Editing a minibinder against acyl carrier protein

The target is an acyl carrier protein from the Terrabacteria group, one of a family of small proteins that ferry growing acyl chains between enzymes. The site is mostly helical, with a hydrophobic patch of leucine, isoleucine and phenylalanine that has small polar residues on one side and several acidic residues on the other.

Target sequence: MTPDNAPQTSCMDEARRLLAAAMDAPDLAWQIDETKDFLDAGVNSGEIIRLLFECEKHLGVEIDDAEMSSITSLKELAALLHRYKTGSGHVV

The starting design, a 90-residue minibinder: SLLEKIANNKYGYYYRLIAKDTKGSIEEIQEAILDIFDYFMNKGKDESPKQRERLKRILIVLVEMAIEEAEEEGEDSSILEEMLEELRKQ

Predicted complex (target, then binder):
Amino acid sequence: MTPDNAPQTSCMDEARRLLAAAMDAPDLAWQIDETKDFLDAGVNSGEIIRLLFECEKHLGVEIDDAEMSSITSLKELAALLHRYKTGSGHVV
Amino acid sequence: SLLEKIANNKYGYYYRLIAKDTKGSIEEIQEAILDIFDYFMNKGKDESPKQRERLKRILIVLVEMAIEEAEEEGEDSSILEEMLEELRKQ
């Protein structure tokens, strides 16, 4: 049996780590509400562009422009990461 | 036209994001692009050749769109033109 305190990997934690890697003030990535629009939360456009680049590097693929435009919050980013991890980056 | 290029280019989203953040101010757009350019020239040198090429392509599109917008608005584009020349050498 595994310990109850085993590290839990979630796409949200992964999303916050990628955002932290893109920000000048990484601690803010762990304070931002997951549903908040990045620009409204104080993440500037340069940081968002770096985040999207970090995401493509992390996933090893180029993300389609339409998918890129949908990533406006941590929640949307986590959903994208989840889709790529389950192998469903496209739907039937 | 520039608007058609933005709408039909897969990197057009990045320009629209910068324009939204800056409310279309050419000076602020130029500053945002300069920050990404500095990242490319410093941290971006540690990226794989594939990722470095992708970032270069993005930057070239951003700078070209910004130059055209600056010219349409009668603003100085000399810094942007220097960035473009340097990117083409990379």

All structures and binding effects here are computed estimates that only experiments could confirm. Each trial edits the best design so far, called the template, and is judged against it.

Q: Binder Ala32, in helix 3, only grazes target Ser45. What does A32P do?

A: The edit is predicted to be harmful and is dropped. The variant has no reliable bound structure. Proline lacks a backbone amide hydrogen, so it may distort the helix here.

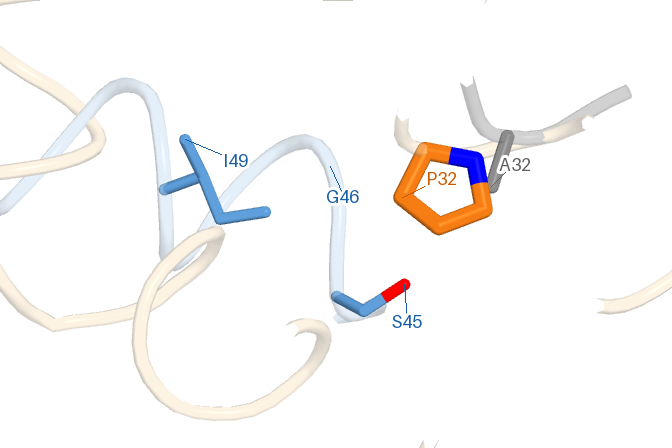
A32P overlaid on the template's pose near target Ser45, Gly46 and Ile49, with the old side chain gray, the new one orange and target residues blue. Only one of the repeated predictions is pictured each time, with dashes for its possible hydrogen bonds; the discussion ignores those that don't recur across predictions.

Q: Binder Leu55, in helix 4, rests against target Phe53. How does L55P fare?

A: This variant is expected to be a much stronger binder and becomes the template. Pro55 still meets Phe53, and binder Ile36 now joins it. Binder Arg54 gains a salt bridge to target Asp65 and a hydrogen bond to the backbone of Ile63, while binder Lys10 and Tyr13 lose target Glu62 and Met68, respectively. Proline is often tolerated early in a helix, and here it may reseat helix 4 more favorably.

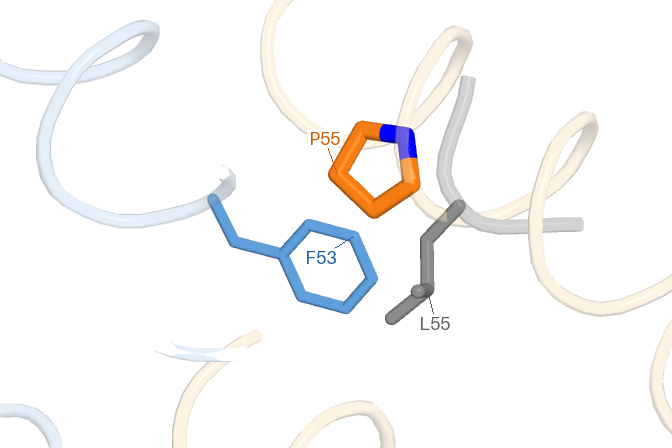
L55P beside target Phe53.

Q: Binder Arg54 now forms salt bridges with target Glu56, Glu62 and Asp65, besides its bond to Ile63. What follows from R54E?

A: The charge reversal is predicted to be highly deleterious. Glu54 still touches target Glu62 but loses all those bonds, and its negative charge sits close to both Glu56 and Glu62. Repulsion has probably replaced attraction.

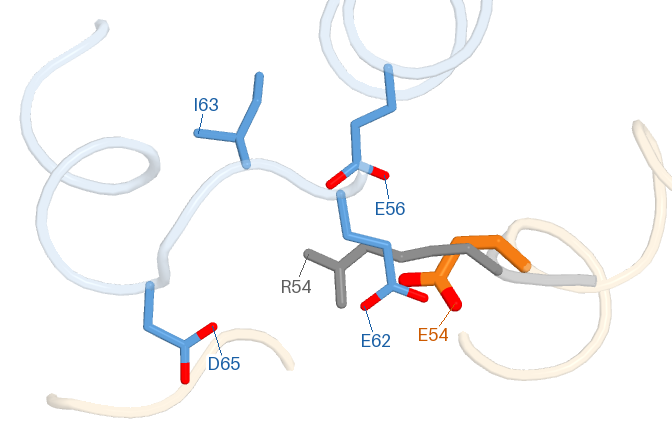
R54E with target Glu56, Glu62, Ile63 and Asp65.

Q: In helix 2, binder Asp21 touches target Leu39, Asn44 and Ser45, hydrogen bonding to the serine's side chain and backbone. What about D21K?

A: A far weaker binder is expected. Lys21 reaches Leu39 and Ser45 but makes neither hydrogen bond, and binder Arg54 loses its bridge to target Asp65. The likely reason is that aspartate accepts hydrogen bonds, which lysine's charged amine cannot do.

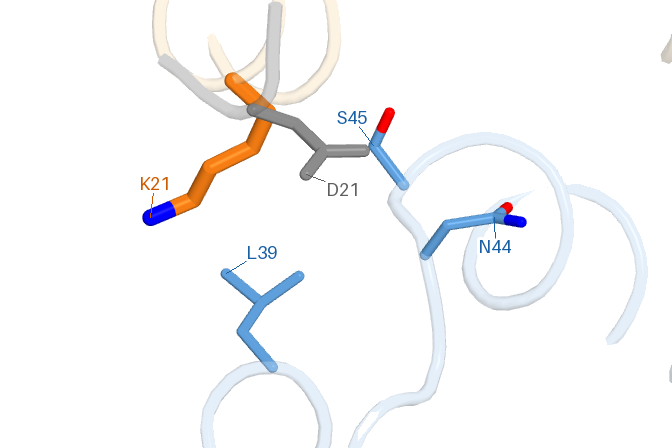
D21K with target Leu39, Asn44 and Ser45.

Q: R54L puts a hydrophobic side chain where binder Arg54 pairs with target Glu56, Glu62 and Asp65. What is the effect?

A: It is predicted to be very harmful. Leu54 lies against target Glu56, Val61 and Glu62 without polar bonds, and a restored bridge from binder Lys10 to Glu62 does not compensate. Filling the space seems insufficient among acidic groups that favor a positive partner.

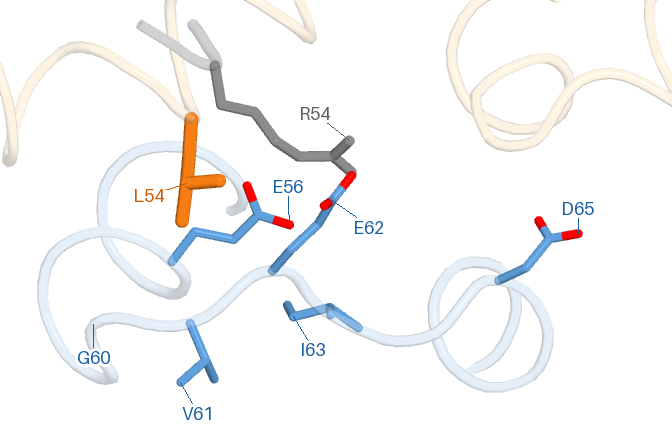
R54L among target Glu56, Val61, Glu62, Ile63 and Asp65.

Q: Binder Arg57, a turn further along helix 4, also forms a salt bridge with target Glu62. Does R57H matter?

A: The edit is predicted to be neutral, and the template keeps arginine. His57 makes no lasting contact with the target, which suggests that this bridge contributes little.

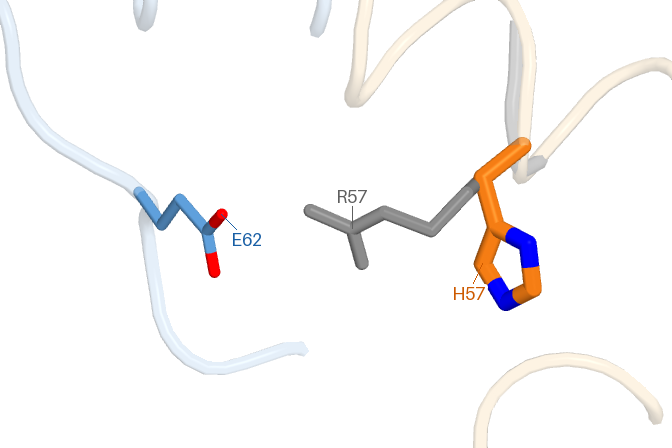
R57H near target Glu62.

Q: R54K offers a different positive group to the partners of binder Arg54, target Glu56, Glu62, Asp65 and the Ile63 backbone. How does it compare?

A: Lysine is predicted to be beneficial and enters the template. Lys54 keeps the bridges to Glu56 and Asp65 and the backbone bond, and touches Glu62 without bridging to it. A preference for positive charge fits every variant at this position, but the contacts do not explain lysine's advantage over arginine.

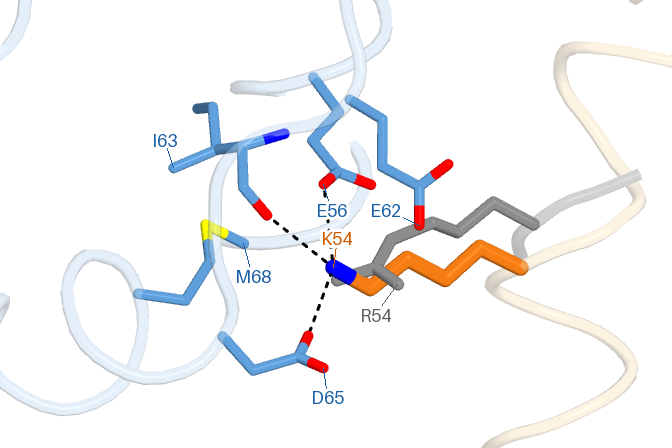
R54K with target Glu56, Glu62, Ile63, Asp65 and Met68.

Q: Binder Ile36, in helix 3, sits against target Gly46, Ile49 and Phe53. What happens with I36V?

A: The change is predicted to be harmless, though it is not adopted. Val36 reaches the same residues, so a branched hydrophobic side chain one carbon smaller apparently suffices.

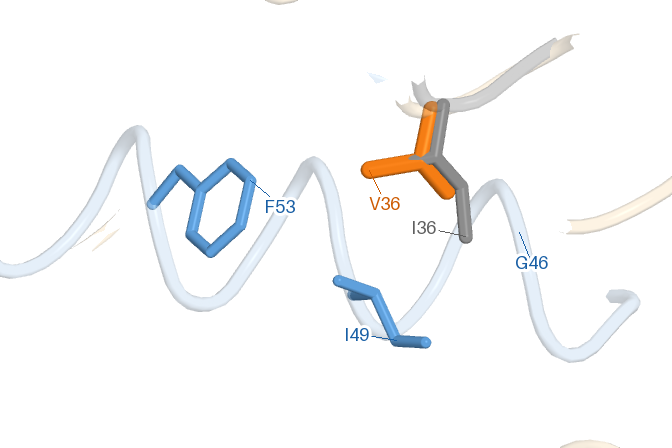
I36V facing target Gly46, Ile49 and Phe53.

Q: Binder Ile58, in helix 4, leans on target Phe53. What comes of I58E?

A: The variant is expected to be a much weaker binder. Glu58 gives up Phe53 and lies near the negative charge of target Glu56, while binder Lys54 loses its bridge to target Asp65. Binder Tyr14 picks up target Phe53 and Met68, but repulsion and the lost contacts probably outweigh that.

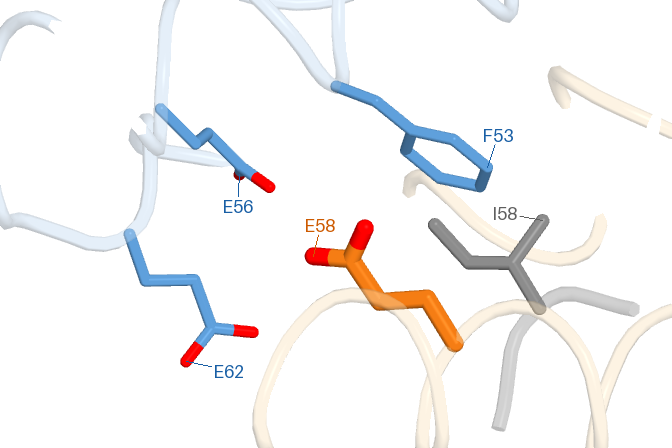
I58E with target Phe53, Glu56 and Glu62.

Q: In the current template, binder Lys10 bridges from a loop to target Asp65, and binder Leu17 in helix 2 contacts target Leu39, Ser45, Ile48 and Ile49. What do K10Q and L17R do together?

A: The pair is predicted to be strongly deleterious. Gln10 has no stable partner. Arg17 keeps only Ile49 and bonds to the backbone of target Ile71, while nearby binder Lys20 and Asp21 both lose contacts. A charge on the hydrophobic patch may displace helix 2, though the effects of the two edits cannot be separated.

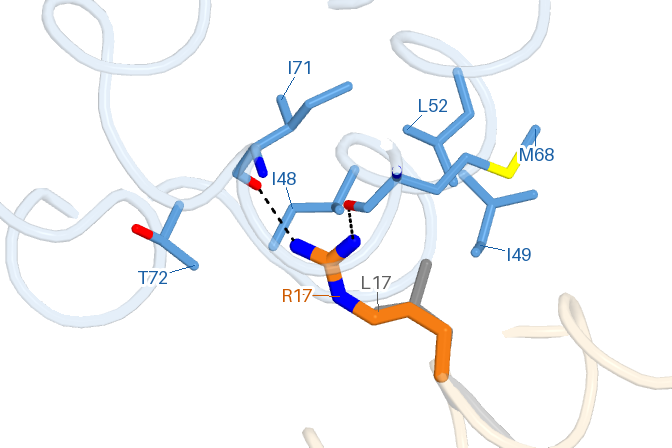
L17R, with the template overlaid on the new pose, near target Ile48, Ile49, Leu52, Met68 and Ile71.

Q: Binder Phe40, in helix 3, has no consistent contact with the target. What does F40Y change?

A: It is predicted to be neutral and is left out. Tyr40 does not engage the target either, so its added hydroxyl presumably has little to offer.

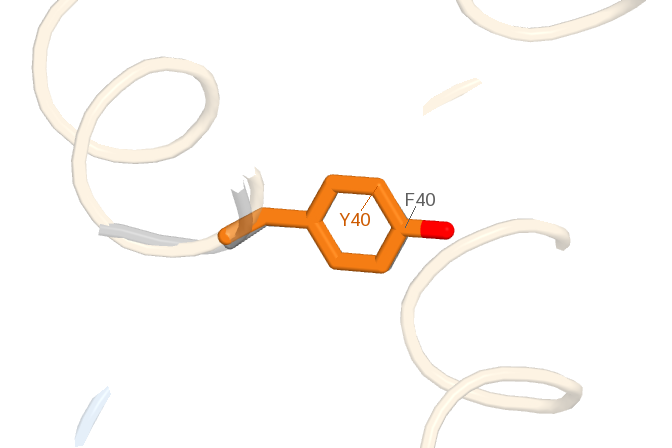
F40Y, with no target residue close enough to draw.

Q: In helix 3, binder Ala32 brushes target Ser45, and binder Asp35 just reaches target Arg50. How do A32Q and D35S fare together?

A: They are predicted to be helpful, and both join the template. Gln32 lies against target Asn44 and hydrogen bonds to Ser45 and the backbone of Gly46. Ser35 only skims Gly46 and Arg50, and binder Lys43 gains a bond to the backbone of target Ala21. Glutamine's longer, polar side chain offers a plausible explanation, but neither edit is tested alone, so the credit belongs to the pair.

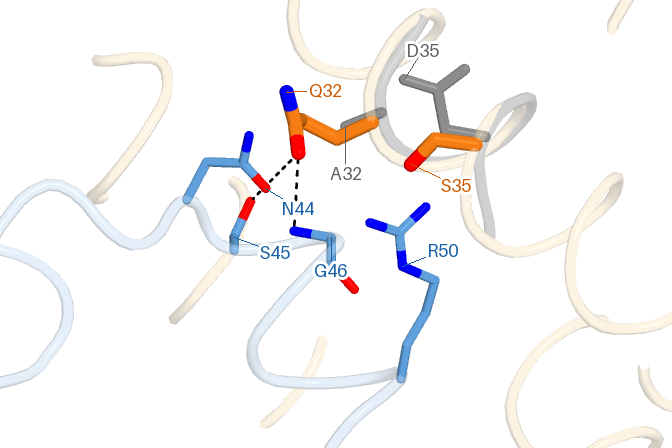
A32Q and D35S with target Asn44, Ser45, Gly46 and Arg50.

Q: In helix 4, binder Lys50 has no regular target partner, and binder Leu62 lightly touches target Ile49. What about K50E with L62F?

A: A much weaker binder is expected. Glu50 remains unengaged, while Phe62 settles on Ile49 and binder Ile18 loses its contact there. Binder Lys43 also loses its backbone bond and lies near the positive target Lys57. The ring may crowd the patch, or added negative charge may suit this acidic target poorly, and the trial cannot tell which.

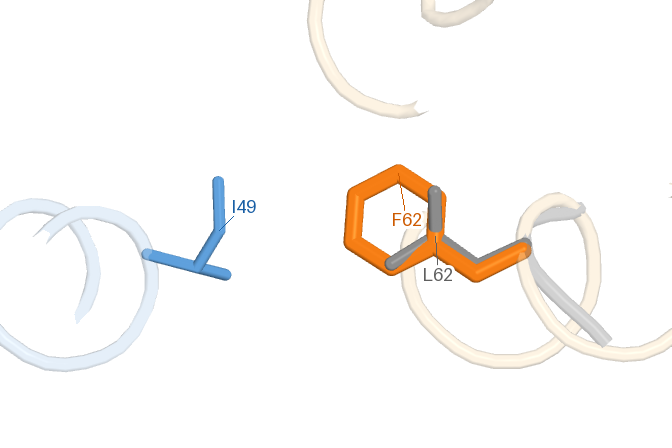
L62F beside target Ile49.

Q: Binder Asp21 still touches target Leu39 and Asn44 and hydrogen bonds to Ser45. What happens when D21N turns its acid into an amide?

A: The edit is predicted to be harmful. Asn21 retains all the same contacts, so these do not explain the result. One possibility is that a charged carboxylate accepts stronger hydrogen bonds than a neutral amide, which would also fit the larger predicted loss with lysine.

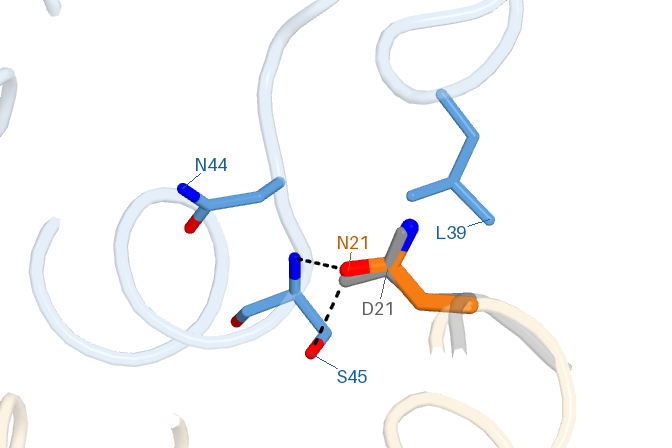
D21N with target Leu39, Asn44 and Ser45.

Q: Binder Leu17 covers target Leu39, Ile48 and Ile49, a helical turn from the bonds between binder Asp21 and target Ser45. What is the result of L17A with D21A?

A: Together they are predicted to be highly deleterious. The variant cannot be placed on the target with confidence. Helix 2 probably loses both hydrophobic contact and hydrogen bonding, though each edit's share is unknown.

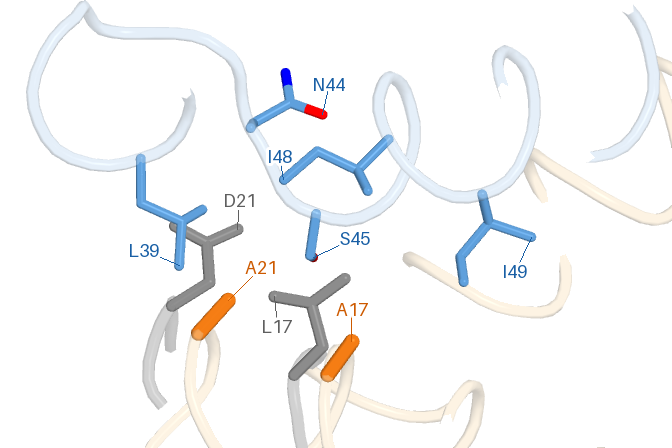
L17A and D21A with target Leu39, Asn44, Ser45, Ile48 and Ile49.

Q: With Gln32 and Ser35 in the template, binder Ile36 still meets target Gly46, Ile49 and Phe53. How does I36V do in this setting?

A: Again it is predicted to be neutral, and isoleucine stays. Val36 holds the same partners. Binder Ser35 gains a hydrogen bond to target Arg50 as binder Lys43 loses its bond to target Ala21, changes that may be minor or may cancel.

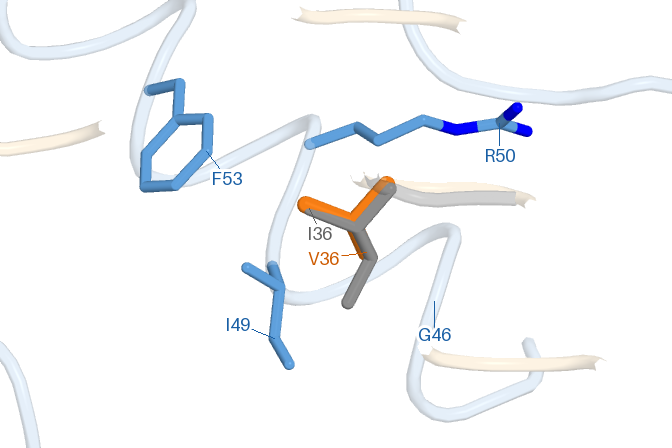
I36V with target Gly46, Ile49, Arg50 and Phe53.

Q: Binder Tyr39, in helix 3, lies across target Arg50, Phe53 and Glu54 and hydrogen bonds to that glutamate. What does Y39W do?

A: The swap is predicted to be harmless but is not carried forward. Trp39 covers the same residues without the hydrogen bond, binder Ile36 loses Phe53, and binder Lys43 loses its backbone bond. The larger ring may make up for these losses.

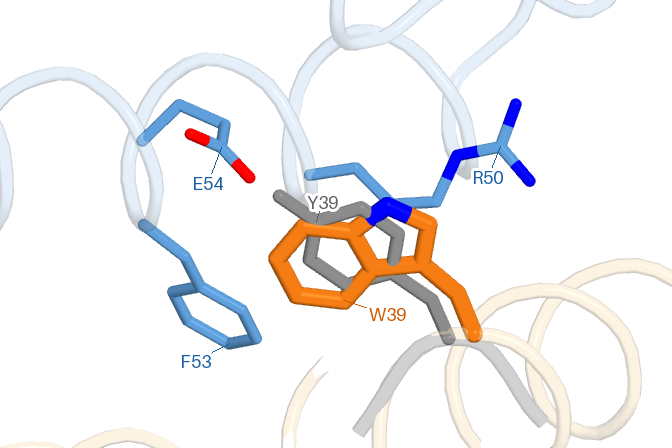
Y39W against target Arg50, Phe53 and Glu54.

Q: In helix 4, binder Gln51 makes glancing contact with target Lys57, and binder Ile58 rests on target Phe53. How do Q51A and I58V compare with the template?

A: The combination is predicted to be neutral, so the template stands. Ala51 has no persistent contact, Val58 stays on Phe53, and binder Lys54 loses its bridge to target Asp65. Unlike glutamate, valine keeps position 58 hydrophobic, which is probably what matters.

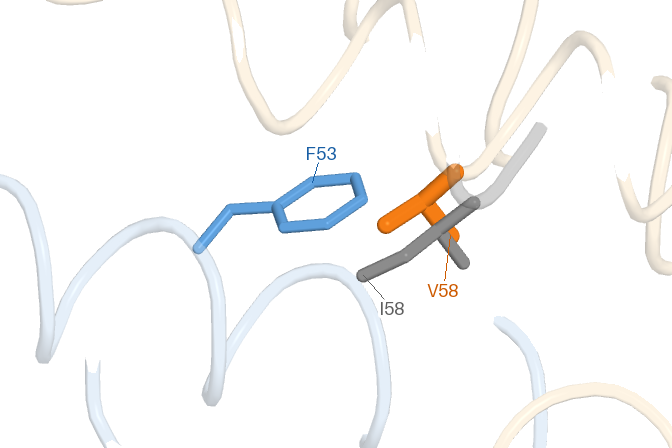
I58V beside target Phe53.

Q: Binder Ile18, in helix 2, nestles against target Ser45 and Ile49. What follows from I18E?

A: This variant is expected to be a far weaker binder, and no dependable bound arrangement emerges. Burying a carboxylate against Ile49 would probably strip it of water without supplying a compensating charge.

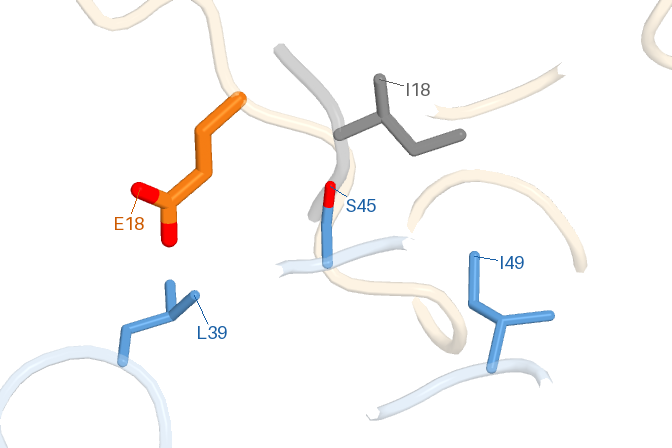
I18E overlaid on the template's pose near target Leu39, Ser45 and Ile49.

The best design overall carries A32Q, D35S, R54K and L55P. It is expected to be a much stronger binder than the starting design, and its interface is modelled with confidence.

Final sequence: SLLEKIANNKYGYYYRLIAKDTKGSIEEIQEQILSIFDYFMNKGKDESPKQREKPKRILIVLVEMAIEEAEEEGEDSSILEEMLEELRKQ

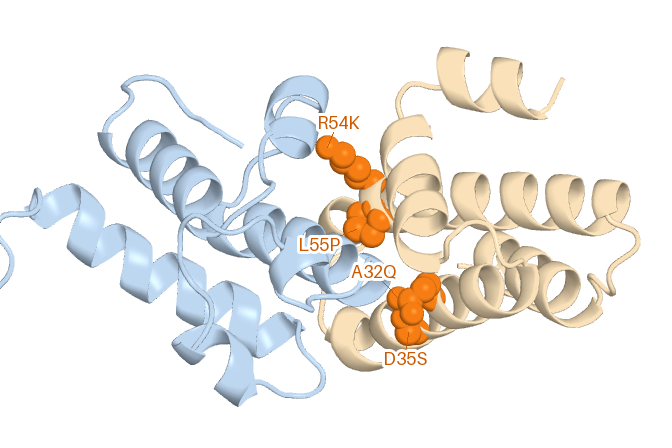
The whole final complex, with the target pale blue, the binder pale orange and side chains that differ from the start as orange spheres.

The predictions favor a binder that covers the target's hydrophobic patch with nonpolar side chains. Binder Tyr14, Leu17, Ile18 and Ile36 gather around target Ile49, while binder Ile36, Tyr39, Pro55 and Ile58 surround target Phe53. Valine is tolerated at binder positions 36 and 58, as is tryptophan at 39, and proline is much preferred to leucine at 55.

On either side of the patch, they favor specific polar partners. Target Ser45 is best served by aspartate at binder position 21, with binder Gln32, introduced alongside Ser35, adding hydrogen bonds nearby. The acidic cluster of target Glu56, Glu62 and Asp65 calls for a positive charge at binder position 54, preferably lysine.

The binder changes to avoid, by these predictions, are glutamate at 18 or 58, loss of the positive charge at 54, replacement of Asp21 and proline at 32. Replacing Leu17 and pairing Glu50 with Phe62 also look unfavorable, although that evidence comes only from combined edits.